# Mutating a nanobody against a Rhizobium BON domain protein

The target is a BON domain-containing protein from an unclassified Rhizobium, possibly just one domain of it. The starting design is a nanobody that finds no reliable position on its surface. Every structure and outcome here is a computational prediction, untested by experiment.

Target sequence: MVMPERNFHGLRPQSDLETPNGASLETRVANALAKDGSLDASNIVVIDVNGQITLRGAVSSKAEARRATEVAGSIDGVSSIVNDLEIVAGNG

Starting nanobody: EVQLVESGGGLVQPGGSLRLSCAASGFTIDDKTIAWFRQAPGKEREGVSGIDTDIGLPYYADSVKGRFTISSDNAKNTVYLQMNSLRPEDTAVYYCARAKRTIYLNLSASYFDYWGKGTLVTVSS

Predicted structure:
């Protein structure tokens, strides 16, 4: 269940752990990426269109891009993932 | 022009192995998803395995996990499907296909914009 297609509006987590039914798919994926200790998600933008998640922005390595894709794919409601991440080593 | 040319099909006994190749031309595979699909007579085309050639992330249909291995050689612009422990139900025409960008999880044929002509694999005693 999701609101009409929107970027990160009007949702409030109820705790440090996000509840699936209280947040958009974009928000649930973004939070999962932010919680993953093996990657820095601060420069990743998550876009949902009907269950197709696009990951856009930058990560510092191919390993981080792979991990972000795996994490996004583990979230209920994601049907496919488009990996549009740029690898920007060190200072990007 | 974009082309995908499959090779390596043939007749093999149950339990045997084949290695399929998908040679790409007209584009480089290094930022694409390349996938194998198959179609048995009278059945719909189904996704078998795919690989994000940039980050090296493979995908396998449940029916082939543990038996098939996908890999890429970006220098040769070629993707391979090693098929082991073949069964009669693996008999099909195998197609190589390209998506414009990297796609993971769902090998729906609708995501793929270029297709090879296919190579026949027959598993029979």

Numbering runs sequentially along each chain and follows no antibody scheme. All mutations are in the nanobody, and each mutant is compared with the baseline, the best design so far.

## 1. D52S

What happens when CDR2's D52, which has no known partner, becomes a small, neutral serine? The mutant ranks worse. Its placement remains uncertain, so no contact explains the drop.

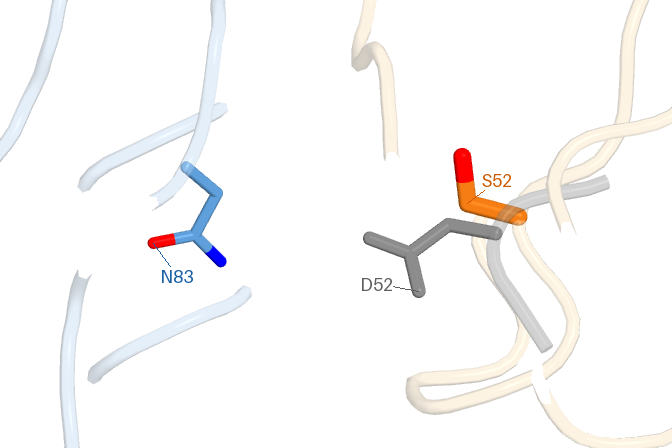
D52S near target N83, with the old side chain gray, the new one orange and target residues blue. These views use one predicted model apiece and draw its polar contacts as dashes; the discussion ignores those that don't recur across predictions.

## 2. L57W

L57, also in CDR2, has no established contact either. Would tryptophan's broad ring find one? Predicted binding is weaker, and the nanobody still does not settle.

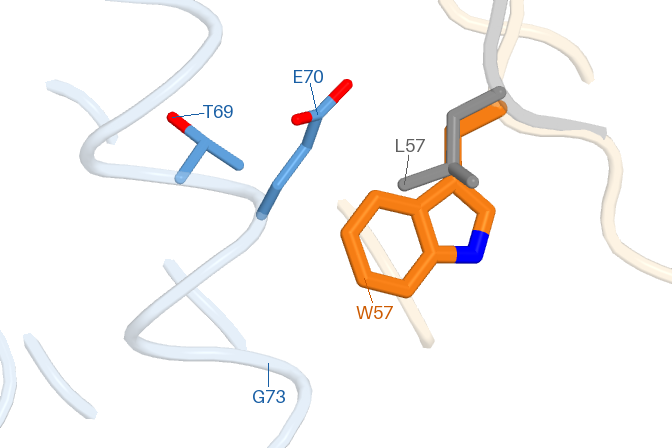
L57W near target T69, E70 and G73, with the old binder laid onto the new pose.

## 3. L57R+N106H

What about arginine at 57, together with histidine for CDR3's equally unplaced N106? The pair ranks worse. Without a dependable pose, the cause stays unclear.

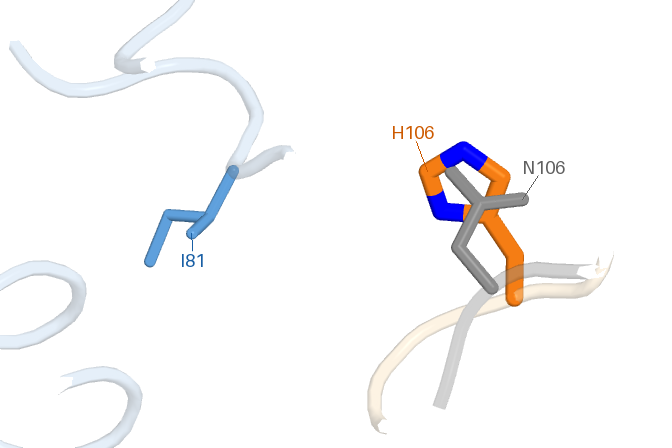
N106H near target I81, with the old binder overlaid on the new pose.

## 4. L57S+T102H

Neither L57 nor CDR3's T102 has a defined partner. Does shrinking one and enlarging the other help? Predicted binding weakens, and no trustworthy interface appears. The start remains the baseline.

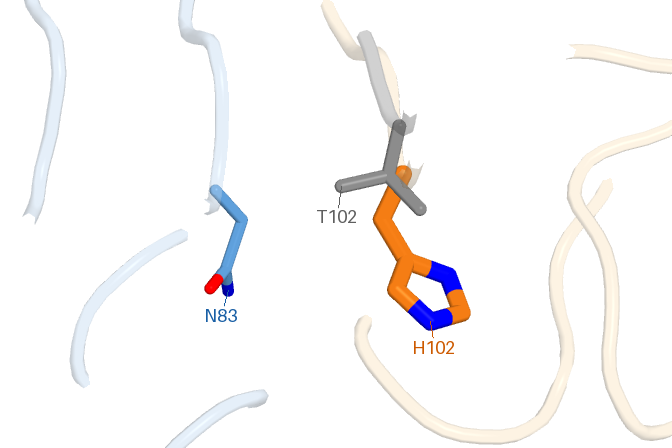
T102H beside target N83.

## 5. Y104P

How does CDR3 respond when Y104, with no assigned contact, becomes proline? It ranks worse. Proline restricts the backbone and lacks an amide hydrogen, but with both designs unplaced, neither property can be blamed.

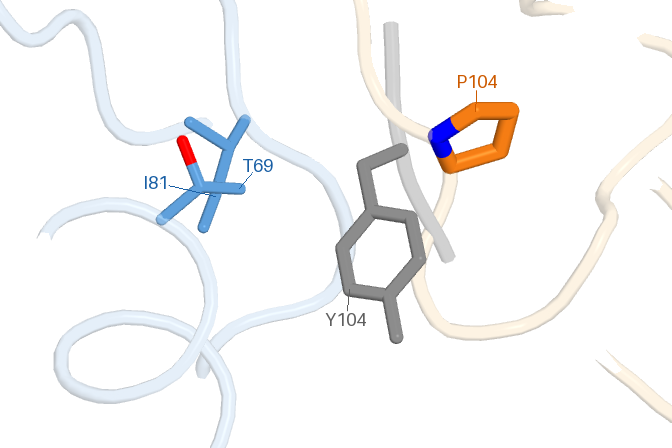
Y104P with target T69 and I81.

## 6. I55V+Y104K

Suppose CDR2's I55 loses a methyl group while Y104 becomes lysine, both still without known partners. What follows? Weaker predicted binding, and no settled pose to interpret.

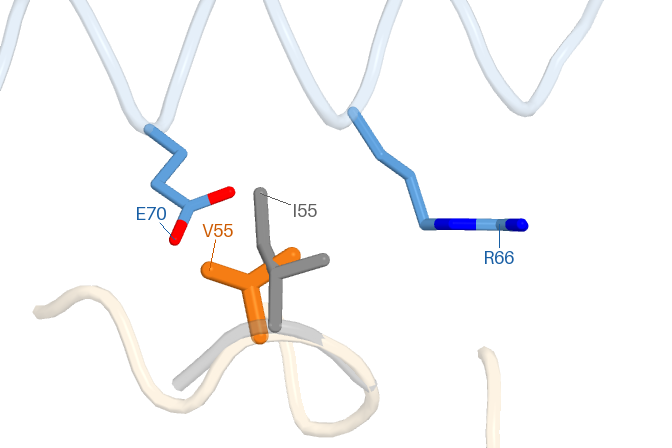
I55V near target R66 and E70, with the old binder superposed on the new pose.

## 7. K32Y+D54S

What if two charged residues without defined contacts, K32 in CDR1 and D54 in CDR2, become neutral? The mutant ranks far better and becomes the baseline.

The nanobody now has a defined position. CDR2 lies against the target helix carrying R66 and T69, while CDR3 forms backbone hydrogen bonds with I81 and N83 in a strand. Yet Y32 makes no consistent contact, and S54 only grazes target K62 and N83. The effect may be indirect, perhaps through loop shape, and neither mutation can claim it alone.

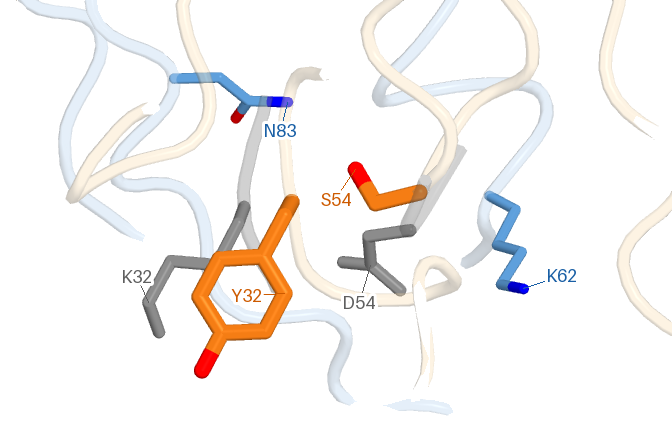
D54S and K32Y, with target K62 and N83.

## 8. T102N+Y111E

In CDR3, T102 shares a backbone hydrogen bond with target N83, and Y111 both rests against and hydrogen-bonds to target Q52. How do asparagine and glutamate compare? Predicted binding is stronger, and both carry forward.

N102 keeps the backbone bond and adds packing against N83. E111 hardly reaches Q52, but the nanobody's R101 now hydrogen-bonds to it. Either rearrangement could contribute.

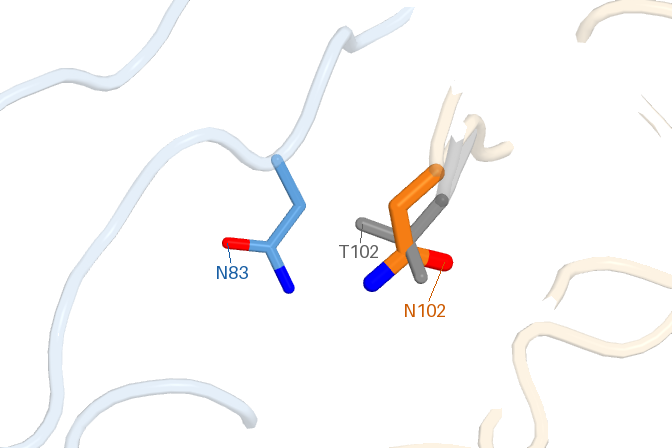
T102N beside target N83.

## 9. I55Q

I55 nestles against target A65, R66 and T69, with its backbone hydrogen-bonded to R66. Can polar glutamine do that job? This mutant ranks far worse.

Q55 retains its R66 contacts and even adds hydrogen bonds to T69 and the R66 backbone, but loses the packing against A65 and T69. This patch probably favors a hydrophobic side chain: new hydrogen bonds must repay the cost of stripping water from polar groups.

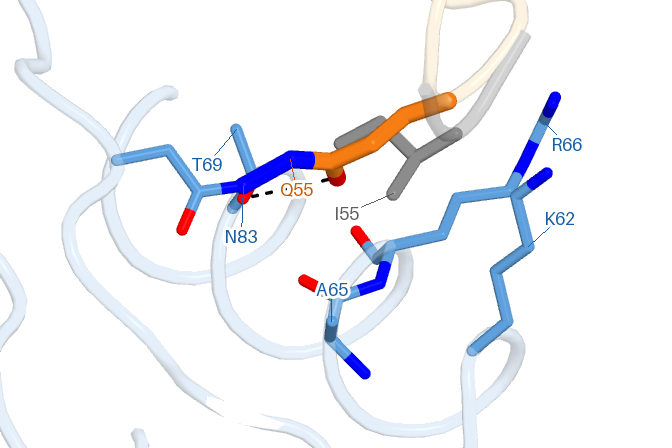
I55Q among target K62, A65, R66, T69 and N83.

## 10. D52E+Y104F

D52 hydrogen-bonds to target N83. Y104 lies against target T69 and I81 and pairs with the I81 backbone. What comes of lengthening the acid and removing the hydroxyl? The result is weaker predicted binding. E52 and F104 preserve all those contacts, so the contacts leave the loss unexplained.

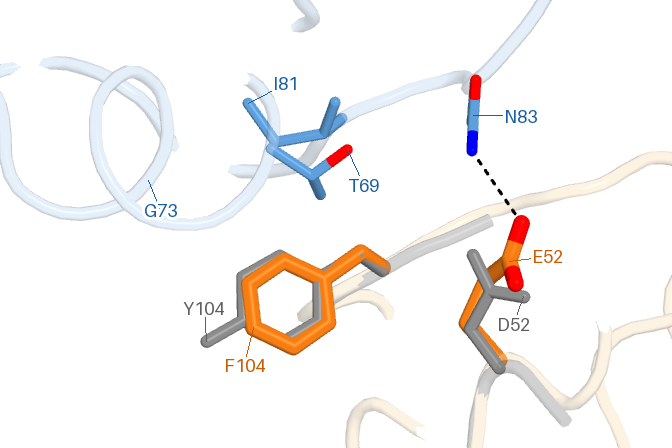
Y104F and D52E, with target T69, G73, I81 and N83.

## 11. L105F

CDR3's L105 sits against target G73, where the lack of a side chain allows a close approach to the helix. Does phenylalanine suit that spot? Predicted binding is far weaker, and the pose becomes unreliable. Although also hydrophobic, the rigid ring probably fits less well than leucine.

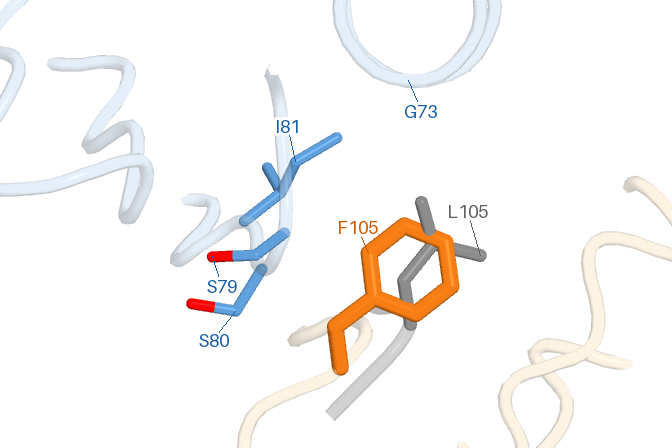
L105F near target G73, S79, S80 and I81.

## 12. D52I

What happens when D52, hydrogen-bonded to target N83, becomes an isoleucine that cannot make that side-chain bond? It ranks better and takes over as the baseline.

I52 only brushes target T69 and N83, while the nanobody's I55 trades its packing on T69 for K62. Removing a charge near the interface may help, as may that shift. Since serine ranked worse here in the starting design, neutrality alone may not suffice.

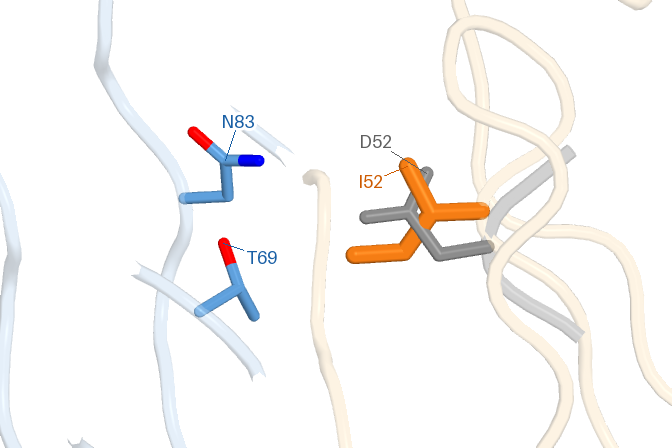
D52I with target T69 and N83.

## 13. I52V+N102L

I52 lightly touches target T69 and N83, and N102 holds N83 through packing and a backbone bond. How do valine and leucine fare? Together they rank far worse.

L102 keeps both interactions, but V52 has no lasting contact, and the nanobody's I55 loses target K62. The shorter residue may support CDR2 less well, though the two mutations cannot be separated.

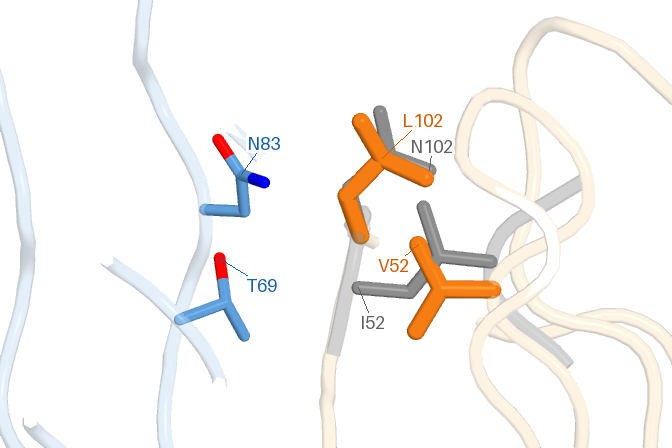
N102L and I52V, with target T69 and N83.

## 14. S54D+N102I

S54 skims target K62, and N102 again grips target N83. What do the original aspartate and an isoleucine bring? Predicted binding is about the same, so the baseline stays.

D54 forms a salt bridge with K62, and I102 maintains the N83 contacts. An exposed salt bridge may be worth little in water, or the two effects may cancel. The backbone bond at 102 has now appeared with four different side chains.

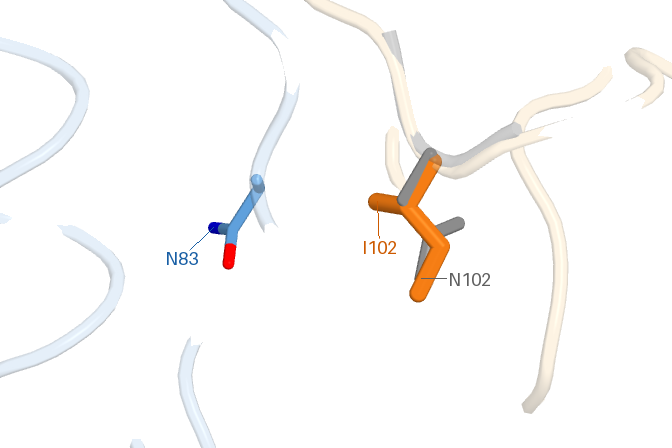
N102I beside target N83.

## 15. I103V+Y104L

In CDR3, I103 makes only glancing contact with target I81 and V82, while Y104 covers T69 and I81 and bonds to the I81 backbone. Can both be smaller? Predicted binding becomes far weaker, and the nanobody loses its defined position. Losing the ring that spans helix and strand is a plausible cause, but I103V may share responsibility.

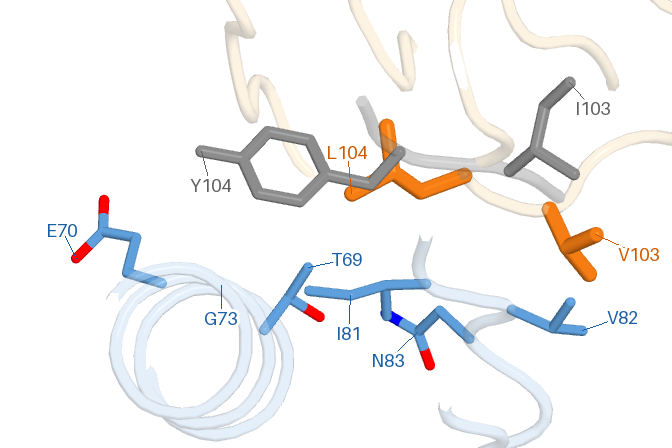
Y104L and I103V, with target T69, E70, G73, I81, V82 and N83.

## 16. S54K

What does a positive charge do at S54, which just reaches target K62? The ranking is essentially unchanged, and serine stays. K54 leans on target I87 instead. That contact brings no clear gain, suggesting a tolerant position at the interface's edge.

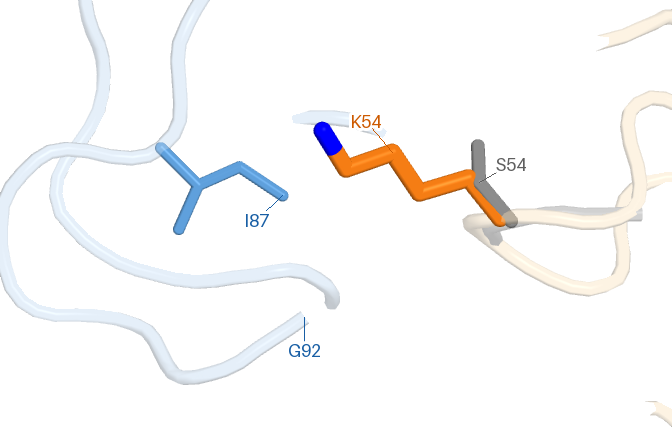
S54K with target I87 and G92.

## 17. S54Q+L105S

With S54 skirting target K62 and L105 seated on G73, what do glutamine and serine change? The mutant ranks far worse.

Q54 has only faint contact with target K62 and I87. S105 gives up G73 and merely brushes S79 and S80. Given the tolerance seen at 54, losing leucine's packing is the likelier cause, though it is not tested alone.

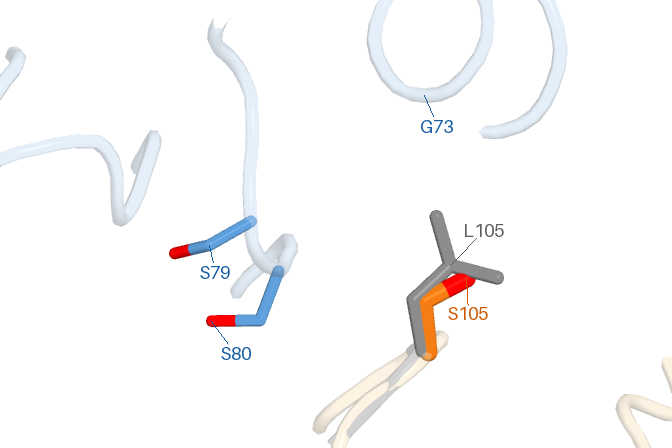
L105S near target G73, S79 and S80.

## What the target wants

The best design is mutant 12, carrying K32Y+D52I+D54S+T102N+Y111E. It ranks far better than the start and has a confidently predicted interface.

Final nanobody: EVQLVESGGGLVQPGGSLRLSCAASGFTIDDYTIAWFRQAPGKEREGVSGIITSIGLPYYADSVKGRFTISSDNAKNTVYLQMNSLRPEDTAVYYCARAKRNIYLNLSASEFDYWGKGTLVTVSS

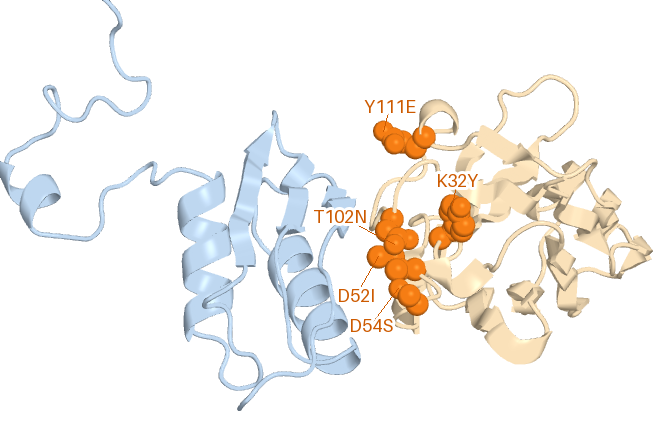
The final complex, with the target pale blue, the nanobody pale orange and side chains that differ from the start as orange spheres.

The predictions favor a binder that covers a helix and pairs with the neighboring strand. On the helix, CDR2 supplies aliphatic side chains: I55 against target K62, A65 and R66, and L57 against R66, T69 and E70. The backbones of I55 and G56 hydrogen-bond to R66. Isoleucine is also preferred to aspartate at 52, despite little direct contact.

Along the strand, CDR3's N102 and Y104 make backbone bonds to target N83 and I81, flanked by R101 against V82 and N106 against S80. The bond at 102 survives several side chains, whereas tyrosine remains the favored choice at 104, spanning T69 and I81. Position 105 appears to need a medium-sized aliphatic residue over G73. Position 54 looks permissive, and Y32 and E111 belong to successful pairs without being individually proven.

The predictions argue against polar glutamine at 55, a bulky ring at 105 and, less certainly, shrinking 52, 103, 104 or 105. On this surface they favor preserving close hydrophobic fit and backbone pairing over adding side-chain hydrogen bonds or salt bridges.